The target was the UPF0297 protein GTNG_2488 from Bacillota: MSSFDQTMQFHFPEEPAETNVREVLLTVYDALQEKGYNPINQIVGYLLSGDPAYIPRHKDARTLIRKIERDELIEELVKFYLQGQRKG

The starting binder was a nanobody of 119 residues: QWQLVESGGGLVQAGGSLRLSCTASGFTVSTHDMGWYRQTAGNEREWVAFIDEGGDTFYADSVKGRFTISRDNAKNTVYLQMNSLKPEDTAVYYCATTRDGYDGPELYWGQGTPVTVSS

In silico complex, binder last:
């Protein structure tokens, strides 16, 4: 892991853990969109409940998202959001 | 007309076991997602276990390792084997078919079967 804390803006290179979560969420998002769901609503429903009914089998989305623990998913999302923010 | 009938609930001491059954009519369980949900008074229904049309099984963290969902396609029936029961498992248990694989319409619930786990 490396941090490029240079004169660049607040955008960072991807970390390996962030890349794995990012790739899964993008595949799940696409699968949900192709099936006519609101992808954000379904992902949030899954994260809050754990109920697999929110995530379709299409494109192996259900299998892919289950490989990541939900608390790990939430943690990565929180980290990503906070990395884009300056706290004063 | 689709119908789901749950059975097998009852009173059991903590540490005991129960097997719930859900028999479907009007559709085939092996071609639908099937789930078990439970509800205590004043609360929303909580997801417990899920078996998809492909046969993959999923469990809520609170029951993982203690509950097993299965199906018998010849009897058009889904089961929930509940082992090592705790007082916290006390609820009315509902069988549901949850999604049809497209736009996600809400699906059918059974009447529920009450389970009481005494300490």
């Amino acid at each position: 892991m490396s941090s490029f804390d240079q004169t660049m803006q607040f955008h960072f290179p991807e970390e390996p853990a962030e890349t794995n979560v990012r790739e899964v969420l993008l595949t799940v998002y696409d699968a949900l969109q192709e099936k006519g769901y609101n992808p954000i609503n379904q992902i949030v429903g899954y994260l809050l409940s754990g109920d697999p009914a929110y995530i379709p089998r299409h494109k192996d989305a259900r299998t892919l998202i289950r490989k990541i623990e939900r608390d790990e998913l939430i943690e990565e999302l929180v980290k990503f959001y906070l990395q884009g923010q300056r706290k004063g | 007309q689709w119908q789901l009938v749950e059975s097998g609930g009852g009173l059991v001491q903590a540490g005991g076991s129960l097997r719930l059954s859900c028999t479907a009519s009007g559709f085939t369980v092996s071609t639908h997602d099937m789930g078990w949900y439970r509800q205590t008074a004043g609360n929303e229904r909580e997801w417990v276990a899920f078996i998809d049309e492909g046969g993959d099984t999923f469990y809520a963290d609170s029951v993982k390792g203690r509950f097993t969902i299965s199906r018998d396609n010849a009897k058009n029936t889904v089961y929930l084997q509940m082992n090592s029961l705790k007082p916290e498992d006390t609820a009315v248990y509902y069988c549901a078919t949850t999604r049809d694989g497209y736009d996600g319409p809400e699906l059918y619930w059974g009447q529920g079967t009450p389970v009481t786990v005494s300490s």

Residues are numbered sequentially along each chain, not by an antibody scheme. The site spanned helices and loops, with target Gly50, Asp51, Pro52 and Ala53 lying near Arg57, Arg62 and Arg66. The binder met these arginines with acidic and aromatic residues from CDR1 and CDR2. Its framework Trp47 lay against target Gly50, Asp51 and Pro52, and its Tyr37 hydrogen-bonded to Asp51. CDR3 reached toward the target's Lys35 and Tyr37.

All structures and outcomes here were computed, not measured, with each design judged at its predicted interface. Each mutant was made from and compared with the reference, the best design up to that point.

The first mutant combined Glu53 to Gln in CDR2 with Asp103 to Glu in CDR3. Glu53 had formed a salt bridge with target Arg57, while Asp103 had only grazed target Tyr37. The ranking was essentially unchanged, and the starting design remained the reference. Gln53 still rested against Arg57 without the charge pairing, and Glu103 had no steady partner, which suggested that this salt bridge was dispensable.

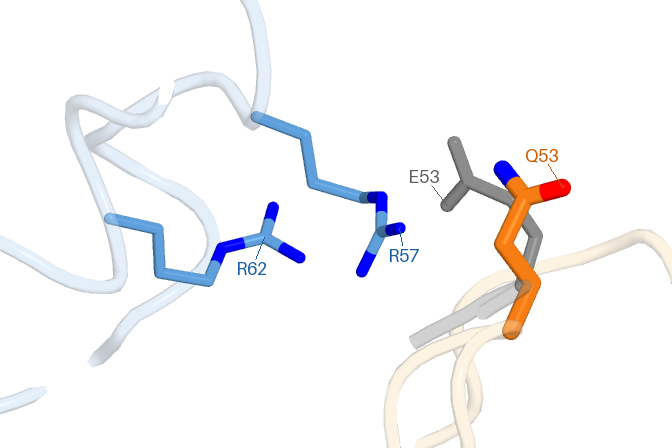
Binder Glu53 to Gln, with the old side chain in gray, the new one in orange, and target Arg57 and Arg62 in blue. Only one of the repeated predictions is pictured each time, with dashes for its possible hydrogen bonds; the text counts only contacts that most of the models share.

Asp103 to Phe put an aromatic ring in place of the acid that grazed target Tyr37. This mutant ranked lower. The binder shifted its pose, and Phe103 only brushed target Asn41 and Tyr54, apparently finding no pocket to bury itself in.

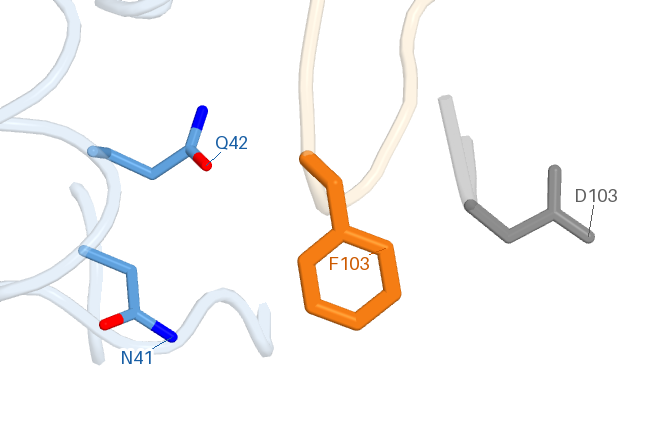
Asp103 to Phe near target Asn41 and Gln42, with the old binder laid onto the new pose.

Phe50 to Glu in CDR2 was paired with Arg99 to Lys in CDR3. Phe50 had packed against target Pro52, Ala53 and Arg62, whereas Arg99 had no lasting contact. The result was a large predicted loss. No reliable pose emerged, so new contacts could not be read. A charge on the nonpolar surface of Pro52 and Ala53 was the likelier cause, although the mutations were not separated.

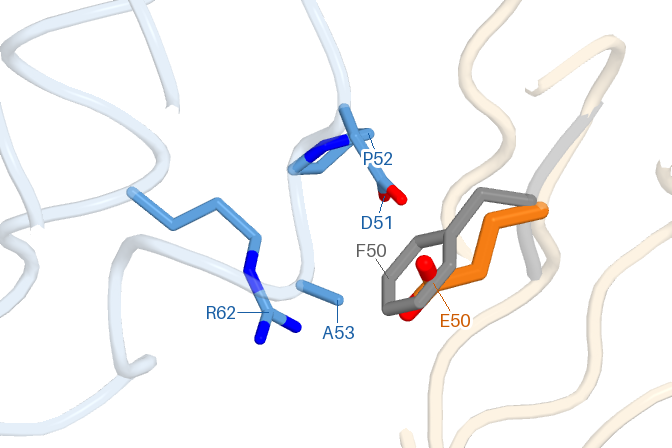
Phe50 to Glu, laid onto the earlier design's pose, with target Asp51, Pro52, Ala53 and Arg62.

Asp56 to Pro altered a CDR2 residue in marginal contact with target Thr63 and Arg66. The modelled interaction got stronger, and this mutant became the reference. Pro56 made no steady contact, so the contacts did not explain the gain. Proline restricts the backbone and may have favored a suitable loop shape.

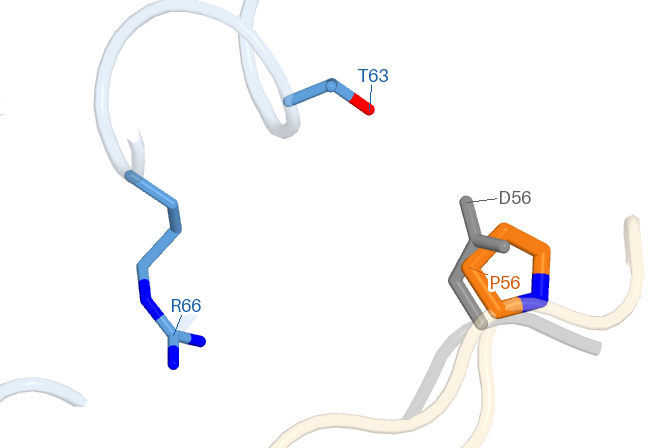
Asp56 to Pro beside target Thr63 and Arg66.

Gly104 to Ala and Leu107 to Lys changed two CDR3 residues that had no consistent contact with the target. Together they gave a predicted gain, and both were carried forward. Ala104 lightly touched target Tyr37 and Gln42, while Lys107 formed a salt bridge with target Asp51. The charge pair was a plausible explanation, but this mutant alone could not divide the credit.

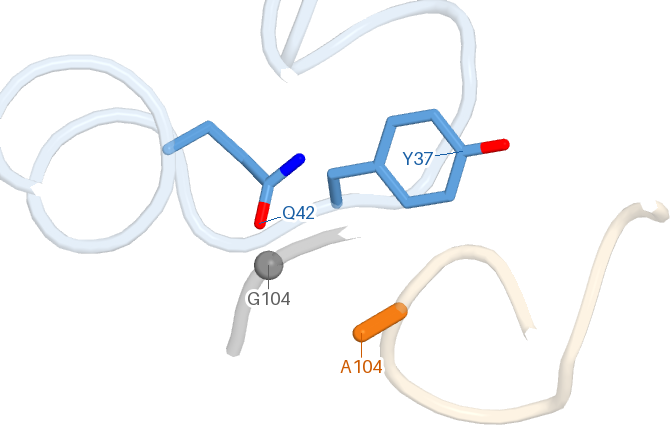
Gly104 to Ala near target Tyr37 and Gln42, with the old binder laid onto the new pose.

Phe50 to Tyr added a hydroxyl to the ring lying against target Pro52, Ala53 and Arg62. The mutant ranked far lower. The ring kept those partners, but contacts around it rearranged: target Arg57 traded its salt bridge with binder Asp52 for one with Asp33, and binder Asp100 lost a hydrogen bond to target Tyr37. The hydroxyl may have been hard to fit into a snug, largely nonpolar space.

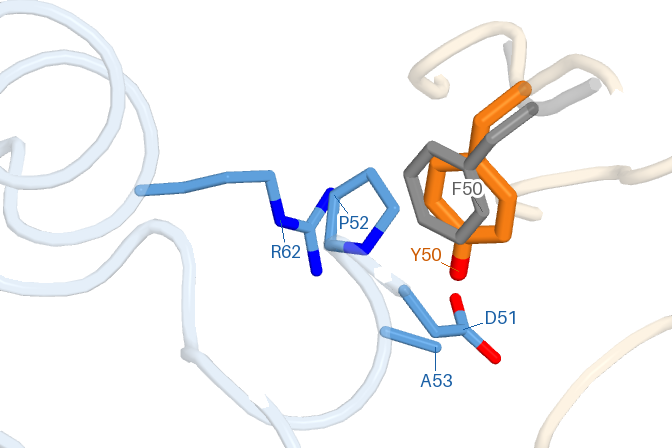
Phe50 to Tyr among target Asp51, Pro52, Ala53 and Arg62.

Thr57 to Pro changed a CDR2 residue that made a backbone hydrogen bond to target Arg66. This mutation was expected to help, and it joined the reference. Pro57 kept the bond, Pro56 gained its own to Arg66, and binder Pro105 settled against target Gln42, although Glu53 no longer packed against target Arg57. The loop may have presented its backbone carbonyls to Arg66 more favorably.

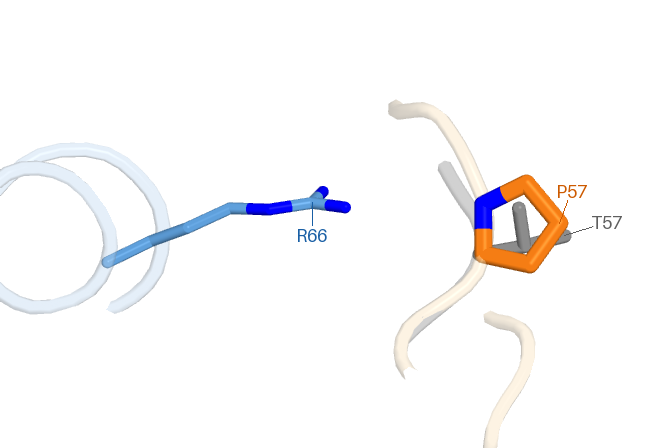
Thr57 to Pro beside target Arg66.

Phe58 to Val shrank a CDR2 side chain that had rested on target Pro52, Arg62 and Arg66. The modelled interaction got much weaker. Val58 reached only Pro52, and binder Pro57 lost its hydrogen bond to Arg66. A broad ring can lie along arginine side chains, and valine was probably too short to replace it.

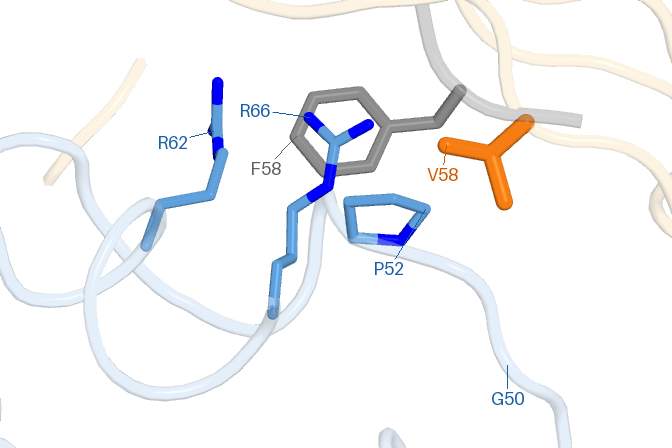
Phe58 to Val with target Gly50, Pro52, Arg62 and Arg66.

Lys107 to Leu restored the starting residue where lysine had paired with target Asp51. A predicted loss followed. Leu107 found no steady partner, and binder Asp100 and Pro105 lost contacts with target Tyr37. Because Ala104 stayed in place, this mutant isolated the value of Lys107, whose salt bridge probably also helped to position CDR3.

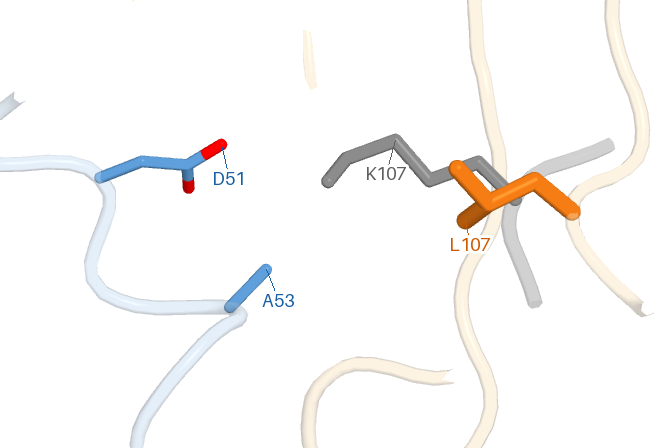
Lys107 to Leu near target Asp51 and Ala53.

Phe50 to Trp enlarged the ring that sat on target Pro52, Ala53 and Arg62. It was expected to hurt badly. Trp50 kept Pro52 and Ala53 but lost Arg62, and the backbone bonds from binder Pro56 and Pro57 to target Arg66 disappeared. As with tyrosine, the space seemed to suit phenylalanine rather than any aromatic ring.

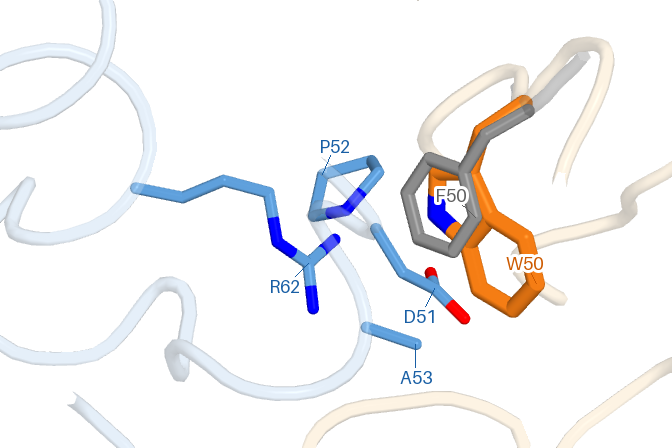
Phe50 to Trp among target Asp51, Pro52, Ala53 and Arg62.

Tyr102 to Lys was combined with Lys107 to Leu. In the reference, Tyr102 skimmed target Gly36 and Lys107 paired with target Asp51. The double mutant ranked lower. Lys102 only brushed target Gly36 and Tyr37, and the Asp51 salt bridge was gone. Leu107 had already ranked lower alone, so it could account for the result, with no evident rescue by Lys102.

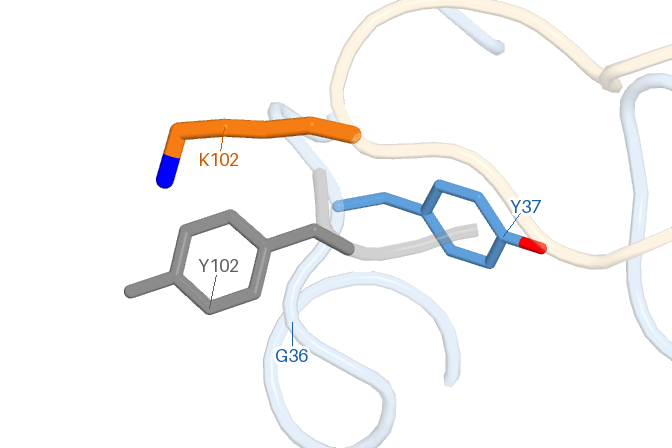
Tyr102 to Lys near target Gly36 and Tyr37, with the old binder laid onto the new pose.

Phe58 to Tyr came together with Asp103 to Gly. Phe58 had lain against target Pro52, Arg62 and Arg66, and Asp103 had grazed target Gly36, Tyr37 and Asn38. The modelled interaction weakened. Tyr58 kept the ring's partners and Gly103 made only faint contacts, while binder Asp100 lost its links to target Lys35 and Tyr37. Either the added hydroxyl or a more flexible CDR3 could have been responsible.

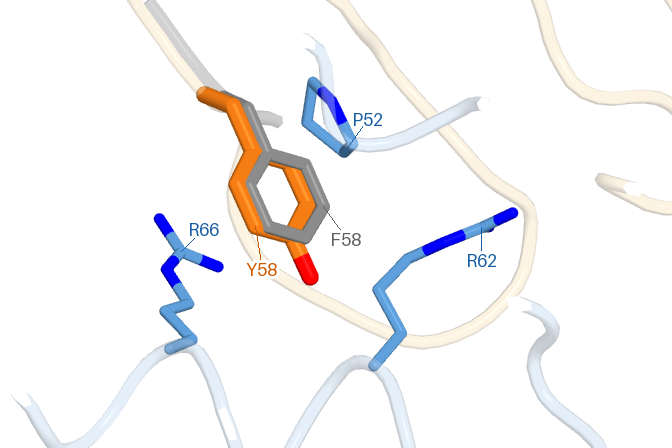
Phe58 to Tyr with target Pro52, Arg62 and Arg66.

Ala104 to Val added bulk where the binder lightly touched target Tyr37 and Gln42. The ranking hardly moved, and alanine was retained. Valine made the same glancing contacts, suggesting spare room but little to gain from filling it.

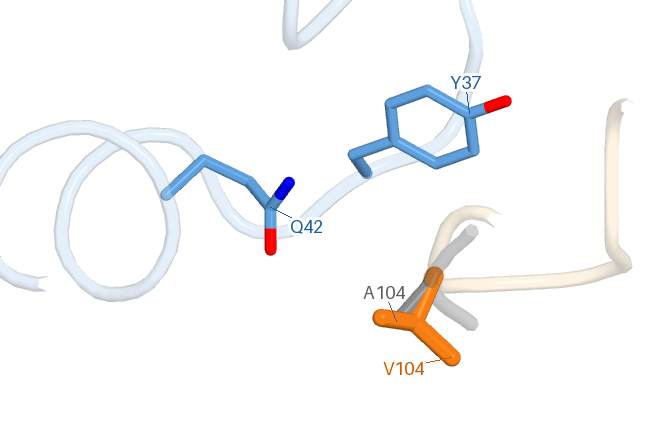
Ala104 to Val beside target Tyr37 and Gln42.

Pro57 to Ile replaced a residue whose backbone bonded to target Arg66. The predicted effect was about neutral, so proline stayed. Ile57 had no steady contact and Pro56 also lost its bond, but Arg66 gained a backbone hydrogen bond with binder Tyr59 and packing with Trp47. These may have compensated, and proline's rigidity was evidently not essential at position 57.

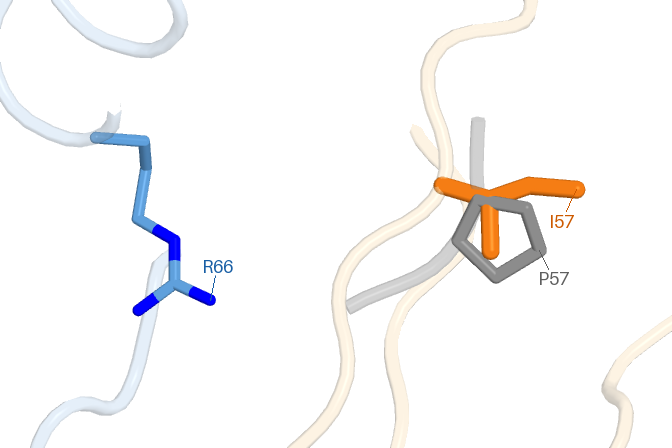
Pro57 to Ile beside target Arg66.

Gly54 to Ala added a methyl group in CDR2, at the fringe of target Arg57. The mutant ranked about level with the reference and was not adopted. Ala54 remained just within reach of Arg57, so the methyl apparently neither clashed nor added useful packing.

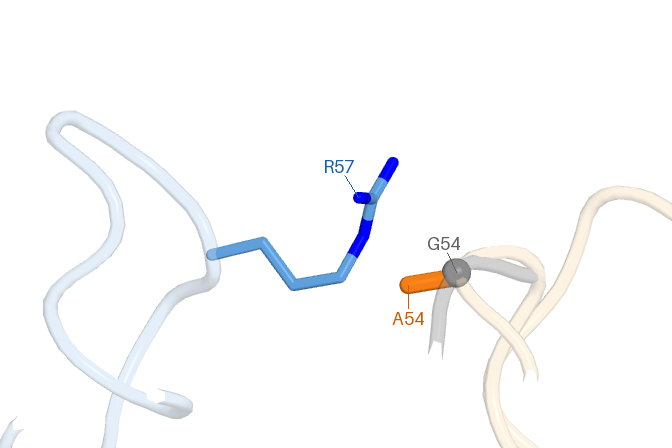
Gly54 to Ala near target Arg57.

Pro56 to Gln changed a residue that both packed against target Arg66 and bonded to it through the backbone. The predicted loss was large. Gln56 hydrogen-bonded to target Thr63 instead, Pro57 lost its bond to Arg66, and binder Lys64 came close to that arginine's like charge. As with the original aspartate, a less constrained backbone probably held the loop less well.

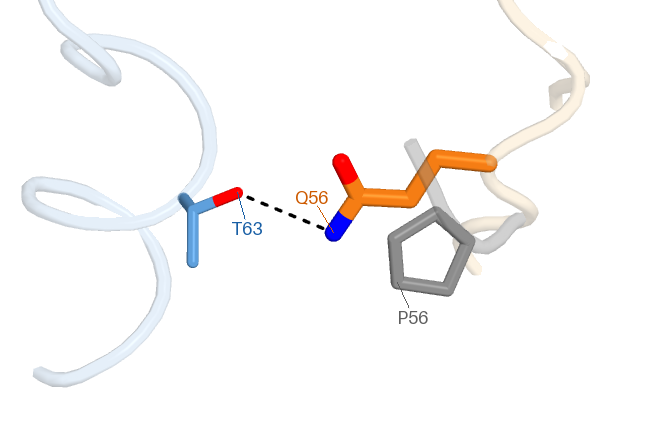
Pro56 to Gln near target Thr63, with the old binder laid onto the new pose.

The best design carried Asp56 to Pro, Thr57 to Pro, Gly104 to Ala and Leu107 to Lys. It ranked far higher than the start and had a confidently predicted interface: QWQLVESGGGLVQAGGSLRLSCTASGFTVSTHDMGWYRQTAGNEREWVAFIDEGGPPFYADSVKGRFTISRDNAKNTVYLQMNSLKPEDTAVYYCATTRDGYDAPEKYWGQGTPVTVSS

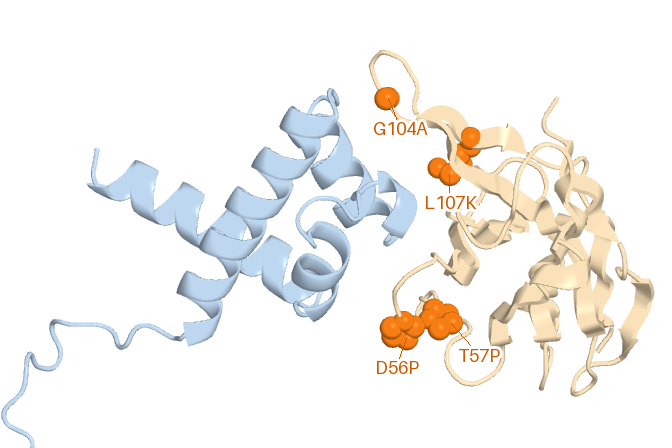
The final complex, with the target in pale blue, the binder in pale orange and the side chains that differ from the start as orange spheres.

Against this target, the predictions favored phenylalanine at binder positions 50 and 58, covering target Pro52 and the neighboring arginines alongside framework Trp47. They also favored proline at 56, backbone hydrogen bonding to target Arg66, and lysine at 107 to pair with target Asp51. Around this core, binder Asp33 and Asp52 paired with target Arg62, and Asp100 with target Lys35, though none of these acids was mutated. Binder position 57 accepted proline or isoleucine, and positions 53, 54 and 104 tolerated modest changes. The predictions argued against a larger or more polar residue at 50, a small one at 58, a flexible one at 56, phenylalanine at 103, and removal of the positive charge at 107.